# Fitting a nanobody to ribosomal protein bL21

How does a binder grip a surface that mixes positive charge with greasy side chains? This site on large ribosomal subunit protein bL21 from Similichlamydia sets lysines and arginines among leucines and tyrosines, largely on strands. Covering it means burying hydrocarbon without stranding polar groups. Every structure and outcome here is computed; nothing comes from experiment.

Target sequence, possibly a single domain: MDLAYAVARTGGKQYKFEPGHYVDVELLGAESGQTLELCDVLAIRENGGKLVLGSPFIPGAKVVVRVLGSVAGEKLIFFRYKRRKRCRRRLGHRQKYSRIEVLEIVRG

Starting nanobody: QVQLQESGGGLVQAGGSLRLSCAASGNSYYLLLMGWYRQAPGKEREFVAAIDDEGYAGYADSVKGRFTISRDNAKNTVYLQMNSLKPEDTAVYYCASLARFYWGQGTQVTVSS

Backbone model:
Amino acid sequence: MDLAYAVARTGGKQYKFEPGHYVDVELLGAESGQTLELCDVLAIRENGGKLVLGSPFIPGAKVVVRVLGSVAGEKLIFFRYKRRKRCRRRLGHRQKYSRIEVLEIVRG
Amino acid sequence: QVQLQESGGGLVQAGGSLRLSCAASGNSYYLLLMGWYRQAPGKEREFVAAIDDEGYAGYADSVKGRFTISRDNAKNTVYLQMNSLKPEDTAVYYCASLARFYWGQGTQVTVSS
């Protein structure tokens, strides 16, 4: 039976991973094109509606992903008084995320 | 950061019912999978039930058919309806996010025979 999605933890957050879709997660520090396995799988939902749960993780379960690249989030703009260098640049800081494509969910 | 507040515990006769509530606050990335665990004296904490954000639920075999987990996403509240209670259901019940990532303080359920 095909698996609908997995709920897994990475970067301290839970994400829902559906095969064939991408997810933007906390930056993984991996290169574009790299394949990774996310092993902290909390739950897997089967297409028949069954939710398989771990204690807290499902032993041997993985979400296999491919890193598509880094993606900048919404630009965070701040202006600090001590930065009066007259260059007129705006110091934007964008939160960065890893965009990962979900290749497969392994039951374990 | 997540804050979890359980309520609804108490003393009940065998065969009776209780409804536990867990009010949660925090970022939705921490609240996708919510659940209930319990710990009887001298035993390890054990899984009771969990529910994802779409309402799909899973239960421990020992409570299937007697307990129902539900959630109200608008209120960030998870409920555990416990029917046909048995003395062996006596425990401190904990609301949890990520199965053990965040825990509430617990609420005591005591089932007298």
């Amino acid at each position: 039976m095909d698996l609908a999605y997995a709920v897994a933890r990475t970067g301290g957050k839970q994400y829902k991973f559906e095969p064939g879709h991408y997810v933007d997660v906390e930056l993984l520090g991996a290169e574009s094109g790299q394949t990774l396995e996310l092993c902290d799988v909390l739950a897997i939902r089967e297409n028949g509606g069954k939710l398989v749960l771990g204690s807290p993780f499902i032993p041997g379960a993985k979400v296999v992903v491919r890193v598509l690249g880094s993606v900048a989030g919404e630009k965070l703009i701040f202006f600090r008084y001590k930065r009066r260098k007259r260059c007129r640049r705006r110091l934007g800081h964008r939160q960065k995320y890893s965009r990962i494509e979900v290749l497969e969910i392994v039951r374990g | 950061q997540v804050q979890l507040q359980e309520s609804g515990g108490g003393l009940v006769q065998a065969g009776g019912s209780l409804r536990l509530s867990c009010a949660a606050s925090g970022n939705s990335y921490y609240l996708l999978l919510m659940g209930w665990y319990r710990q009887a004296p001298g035993k390890e904490r054990e899984f009771v039930a969990a529910i994802d954000d779409e309402g799909y639920a899973g239960y421990a075999d020992s409570v299937k058919g007697r307990f129902t987990i539900s959630r109200d996403n608008a209120k960030n509240t998870v409920y555990l309806q416990m029917n046909s209670l048995k003395p062996e259901d006596t425990a401190v019940y904990y609301c949890a996010s990520l199965a053990r990532f965040y825990w509430g303080q617990g609420t005591q359920v005591t089932v007298s025979s």

Numbering is sequential along each chain, with no antibody scheme. All mutations are in the binder. Each mutant is compared with the baseline, the best design so far, and is discarded unless it improves on it.

## CDR1 and its neighbouring loops

Q: Tyr56 in CDR2 packs against target Arg45, Gly49 and Leu51. Is predicted binding up, down or flat after Tyr56Met?

A: Down, with no reliable placement on the target. Flexible methionine is probably a poor substitute for tyrosine's broad face and hydroxyl.

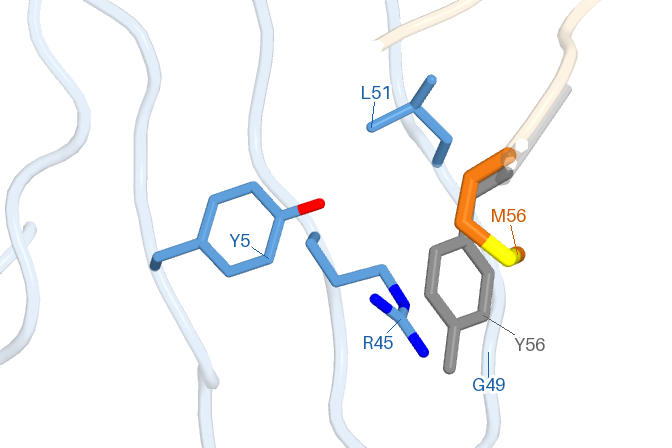
Tyr56Met near target Arg45, Gly49 and Leu51, with the old side chain gray, the new one orange and the target blue. Throughout, dashed lines are the polar contacts of just the one model drawn; the description keeps to bonds found in a majority of the models.

Q: Tyr29 in CDR1 touches target Lys13 and Tyr15 and hydrogen-bonds to Gln14, backbone to backbone. Ser97 in CDR3 grazes that glutamine. Any penalty from Tyr29Asn + Ser97Met?

A: Yes, a predicted penalty, and the pose becomes uncertain. Either the lost ring or the added bulk could be responsible.

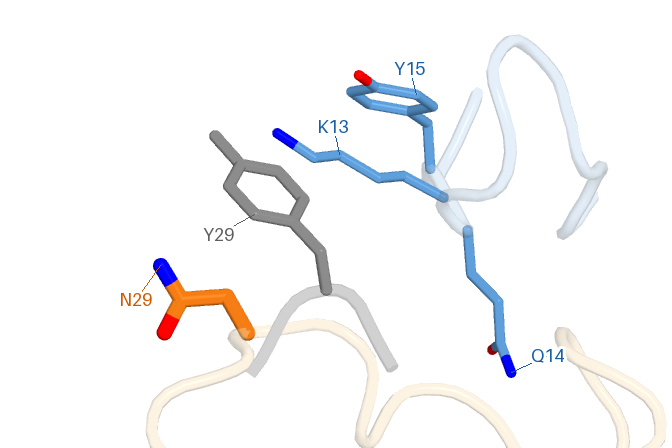
Tyr29Asn beside target Lys13, Gln14 and Tyr15.

Q: Leu33 in CDR1 contacts target Leu42 and Leu53 and makes a backbone hydrogen bond to Gln14. Ala50 in CDR2 also meets target Leu53. What happens with Leu33Thr + Ala50Leu?

A: Predicted binding decreases, and no clear pose emerges. Threonine may underfill this greasy patch, or leucine may crowd it.

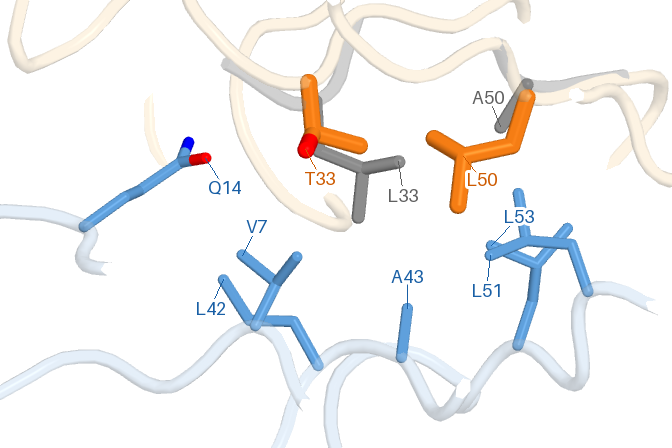
Leu33Thr + Ala50Leu near target Leu42 and Leu53.

Q: Would Leu33Gln alone, at that same contact with the target's leucines, make the binder better?

A: Probably not; it looks worse in the model, with no dependable pose. Both polar replacements suggest that this position needs hydrocarbon.

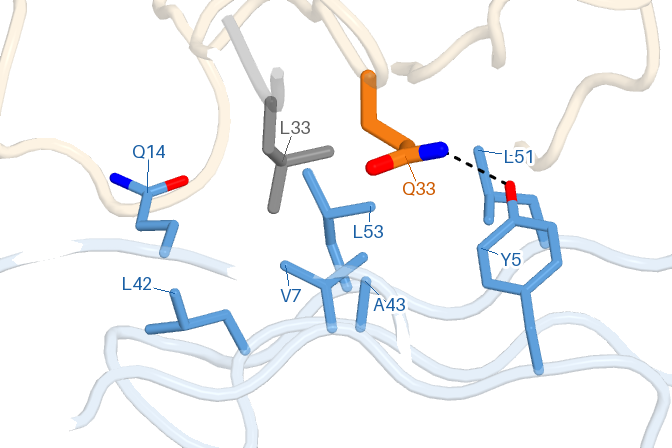
Leu33Gln near target Gln14, Leu42 and Leu53.

## CDR3 and the flanking contacts

Q: Leu32 in CDR1 rests on target Gln14 and Tyr15, and Ala99 in CDR3 on target Pro56. Up, down or flat after Leu32Ile + Ala99Ile?

A: Up, by prediction, making this the baseline. The binder shifts: Ile32 meets target Lys16, Ile99 meets target Val7, and Tyr29 leaves target Lys13, Gln14 and Tyr15 for Lys16. The new nonpolar packing may help, though neither mutation can be credited alone.

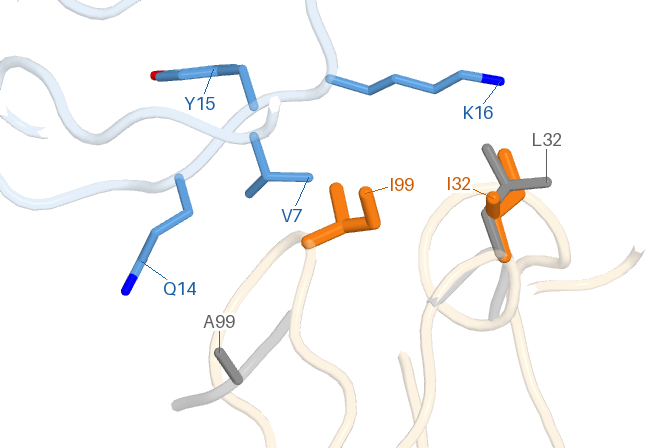
Leu32Ile + Ala99Ile with target Val7, Gln14, Tyr15 and Lys16.

Q: Ile99 now sits against target Val7. Any penalty from Ile99Thr?

A: Yes, the model predicts one. The pose moves again, and threonine only brushes target Arg9 and Gln14. A polar side chain seems less suited here.

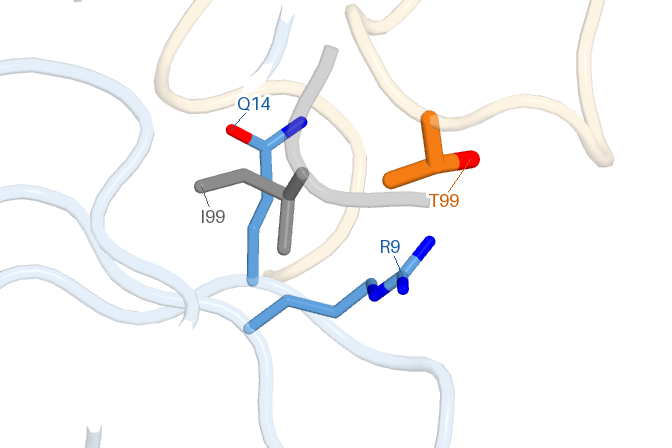
Ile99Thr near target Arg9 and Gln14.

Q: Tyr56 covers target Arg45 and Gly49, while Leu98 in CDR3 skims target Val7, Gln14 and Leu53. What happens with Tyr56Asp + Leu98Phe?

A: Predicted binding decreases sharply, leaving no credible pose. A negative charge near the arginine may not repay the lost ring, but phenylalanine could also be at fault.

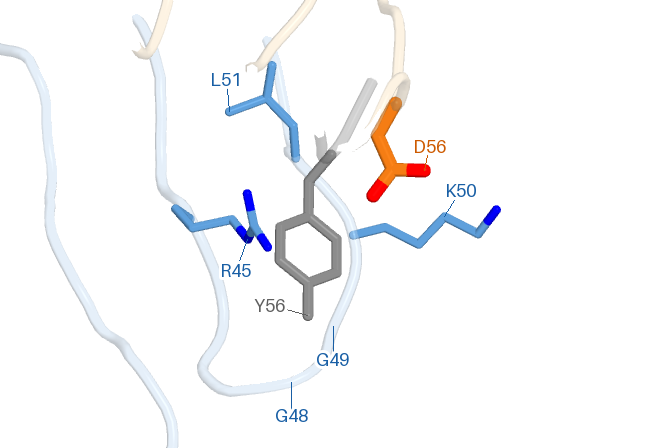
Tyr56Asp near target Arg45, Gly49 and Leu51.

Q: Ser28 in CDR1 has no lasting contact, and Gly58 in CDR2 grazes target Leu51 and Leu53. Ile99 touches target Val7, and Arg100 lies against target Lys13. Would Ser28Thr + Gly58Asn + Ile99Ala + Arg100Thr make the binder better?

A: Probably, yes; it is predicted to improve and becomes the baseline. In a shifted pose, Asn58 hydrogen-bonds to the backbone of target Leu51 and packs against Leu53. The restored Ala99 bonds through its backbone to target Arg9 and touches Leu42 and Phe57. Tyr29 regains its original contacts, while Thr28 stays free and Thr100 only brushes the target. The new bonds and the removal of a positive charge beside lysine plausibly share the credit.

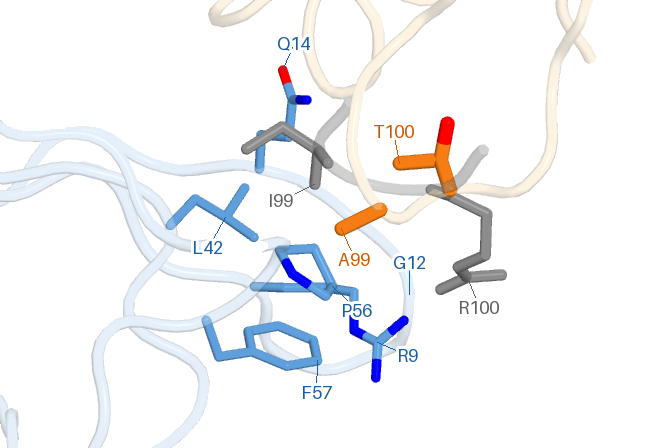
Ile99Ala + Arg100Thr near target Arg9, Gln14, Leu42 and Phe57.

Q: With Tyr56 on target Arg45 and Gly49, and Ala99 on target Arg9, Leu42 and Phe57, is binding up, down or flat after Tyr56Trp + Ala99Glu?

A: Far down, in the prediction. Tryptophan keeps the tyrosine's contacts and adds target Leu51. Glu99 keeps the backbone bond but trades target Leu42 and Phe57 for Gln14, and Tyr29 loses its hold. Charge beside a greasy patch is a likely cause, though tryptophan is not cleared.

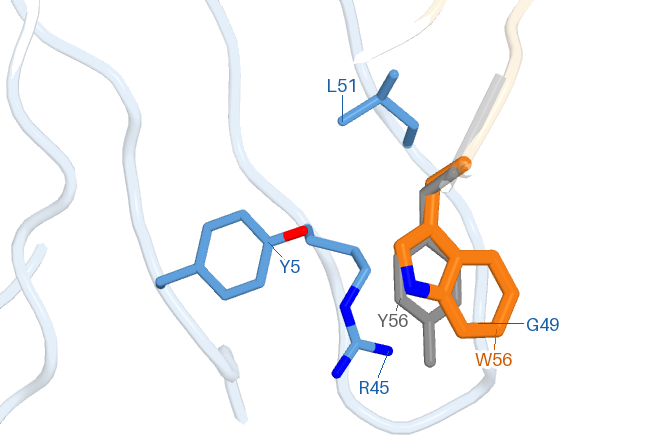
Tyr56Trp near target Tyr5, Arg45, Gly49 and Leu51.

## Around the target's lysines and Tyr5

Q: Tyr30 in CDR1 leans on target Lys13. In CDR2, Ala50 touches target Leu53, Asp52 hydrogen-bonds to target Tyr5, and Ala57 grazes target Leu51. Any penalty from Tyr30Glu + Ala50Ser + Asp52Phe + Ala57Ile?

A: Yes, a large predicted penalty, with no trustworthy pose. Phenylalanine cannot make aspartate's hydrogen bond, but that is only one possible cause.

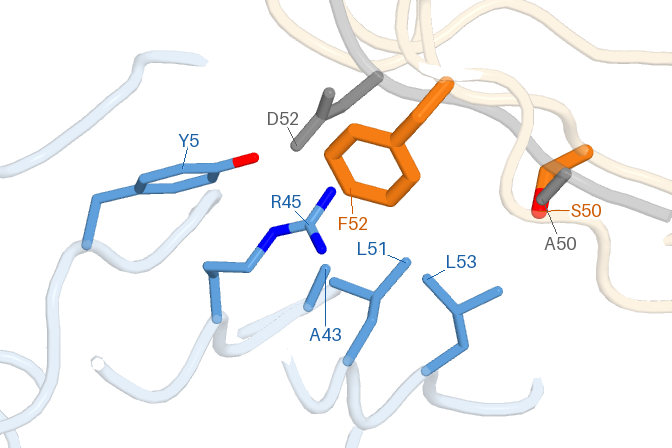
Ala50Ser + Asp52Phe near target Tyr5, Leu51 and Leu53.

Q: Tyr29 engages target Lys13, Gln14 and Tyr15, and Tyr30 shares that lysine. What happens with Tyr29Leu + Tyr30Ser?

A: Predicted binding decreases. Leu29 keeps only target Tyr15, Ser30 loses steady contact, and Ile32 lets go of target Val7 and Gln14. A new salt bridge from Glu54 to target Arg45 apparently cannot offset the loosened CDR1.

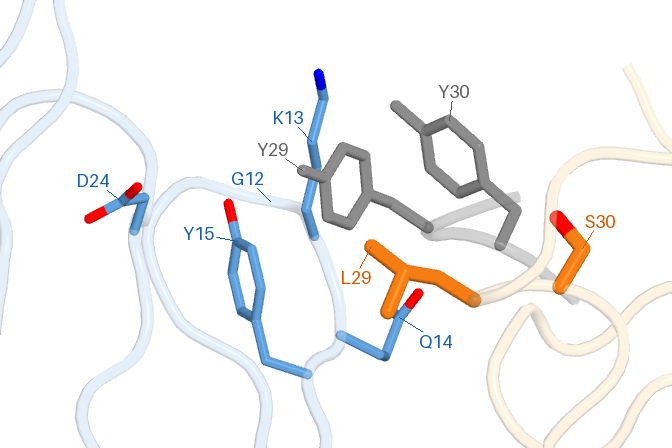
Tyr29Leu + Tyr30Ser near target Lys13, Gln14 and Tyr15.

Q: Tyr30 lies on target Lys13, and Tyr56 on target Arg45 and Gly49. Would Tyr30Arg + Tyr56Gly make the binder better?

A: Probably not; the modelled result is much worse. Arg30 finds target Gln14 and Tyr15, but Tyr29 loses its contacts and Gly56 scarcely reaches the target. Removing both rings likely sacrifices too much packing.

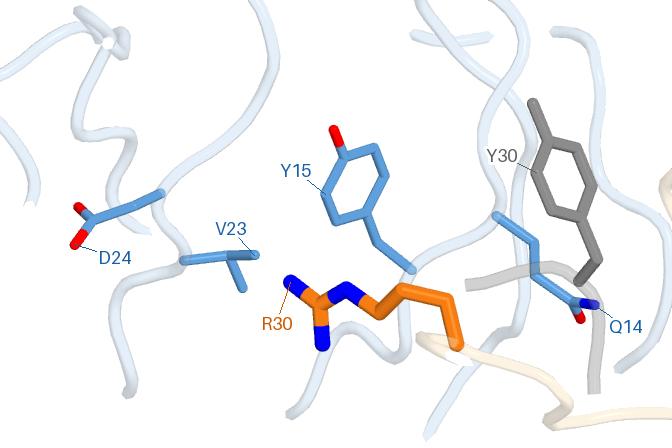
Tyr30Arg near target Gln14, Tyr15 and Asp24.

Q: Leu98 now makes a backbone hydrogen bond to target Gln14 and touches target Leu53. Up, down or flat after Leu98Val?

A: Up, as computed, and valine joins the baseline. It keeps the bond but gives up target Leu53. Ala99 gains target Pro56, and Glu54 no longer lies near the like-charged target Glu18. The smaller side chain may let the loop settle better.

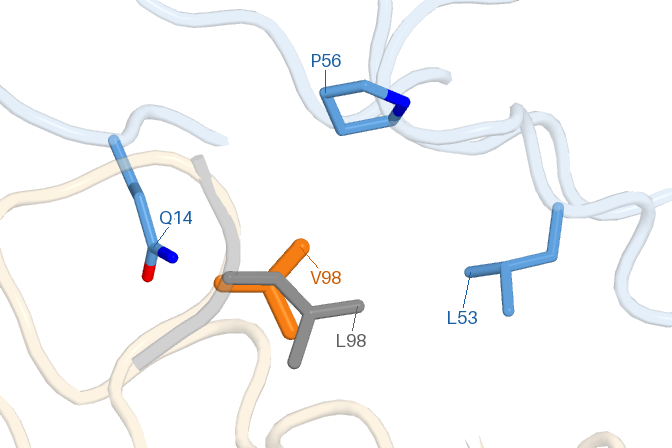
Leu98Val with target Gln14, Leu53 and Pro56.

Q: Tyr30 rests on target Lys13, and Asp53 in CDR2 forms a salt bridge with target Lys16. Any penalty from Tyr30Ala + Asp53Trp?

A: Yes, a heavy one is predicted. Ala30 merely grazes target Gln14, and Trp53 finds no steady partner. Giving up both lysine contacts probably explains the drop.

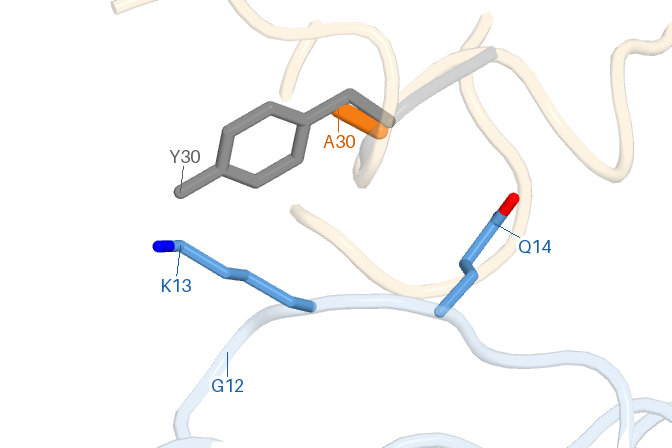
Tyr30Ala near target Gly12, Lys13 and Gln14.

## Along CDR2 and the base of CDR3

Q: Glu54 packs against target Tyr5 and pairs with target Lys16. What happens with Glu54Asp?

A: Predicted binding decreases. The salt bridge survives, but the tyrosine contact goes, suggesting that glutamate's extra methylene lets it do both jobs.

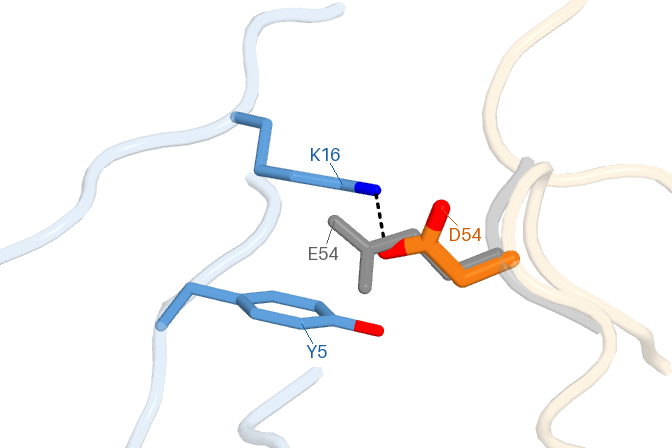
Glu54Asp with target Tyr5 and Lys16.

Q: Asn58 bonds to the backbone of target Leu51 and touches target Leu53. Would Asn58Thr make the binder better?

A: Probably not; it is predicted to be worse. Threonine keeps the packing but loses the hydrogen bond, perhaps because its hydroxyl cannot reach as far as the amide.

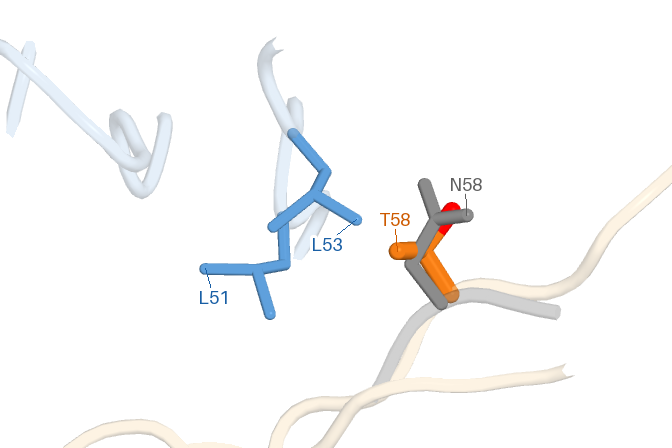
Asn58Thr beside target Leu51 and Leu53.

Q: Asp52 bonds to target Tyr5, and Tyr56 spans target Arg45, Gly49 and Leu51. Up, down or flat after Asp52Tyr + Tyr56His?

A: Steeply down in the model, with no convincing pose. A ring may crowd position 52, and histidine offers less surface at 56; their effects cannot be separated.

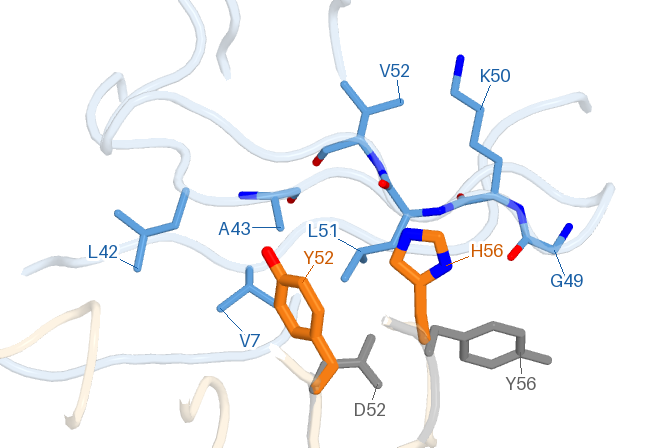
Asp52Tyr + Tyr56His near target Val7, Leu42, Gly49 and Leu51.

Q: Ala57 grazes target Leu51, while Phe101 in CDR3, which began on target Arg9, now has no steady contact. Any penalty from Ala57Val + Phe101Gly?

A: None; it's a predicted bonus, and both mutations are kept. Val57 still only grazes the target and Gly101 stays clear. Ile32 gains target Lys16, but the contacts do little to explain the improvement.

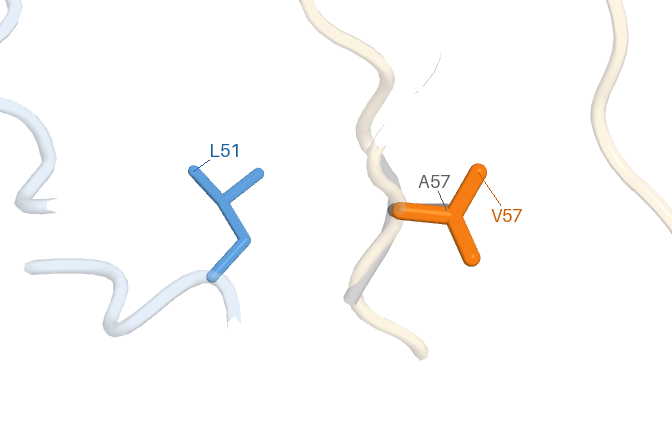
Ala57Val beside target Leu51.

## What the target asks of a binder

The best design carries Ser28Thr + Leu32Ile + Ala57Val + Gly58Asn + Leu98Val + Arg100Thr + Phe101Gly. It is predicted to bind far better than the start, with a confidently modelled interface.

Final sequence: QVQLQESGGGLVQAGGSLRLSCAASGNTYYLILMGWYRQAPGKEREFVAAIDDEGYVNYADSVKGRFTISRDNAKNTVYLQMNSLKPEDTAVYYCASVATGYWGQGTQVTVSS

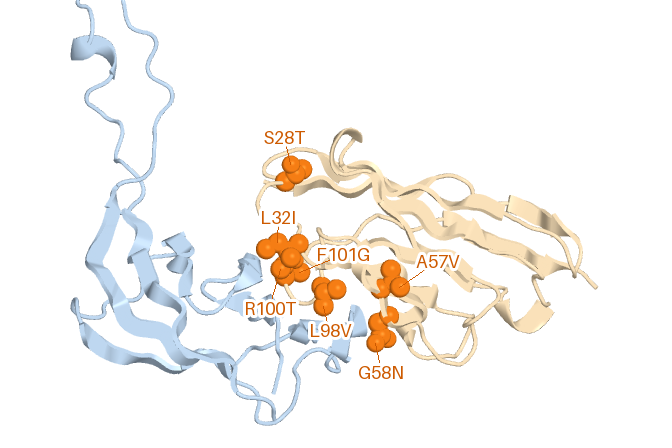
The final complex, with the target pale blue, the binder pale orange and side chains that differ from the start as orange spheres.

The predictions favor a nonpolar centre, with binder Leu33, Phe47 and Ala50 against target Leu53, and compact Val98 and Ala99 in CDR3. Backbone hydrogen bonds tie binder positions 32, 33 and 98 to target Gln14, and 99 to target Arg9.

Around that centre, they favor binder Tyr30 on target Lys13 and Tyr15, and Tyr56 across target Arg45, Gly49 and Leu51. CDR2 supplies the polar matches: Asp52 for target Tyr5, Asp53 and the longer Glu54 for target Lys16, and Asn58 for the backbone of target Leu51.

They disfavor polar side chains at binder positions 33 and 99, shortening Glu54, and replacing Tyr56 or Asn58. Rings at 52, losing Tyr29 or Tyr30, and a positive charge at 100 also look unfavorable, although that evidence comes only from combined mutations.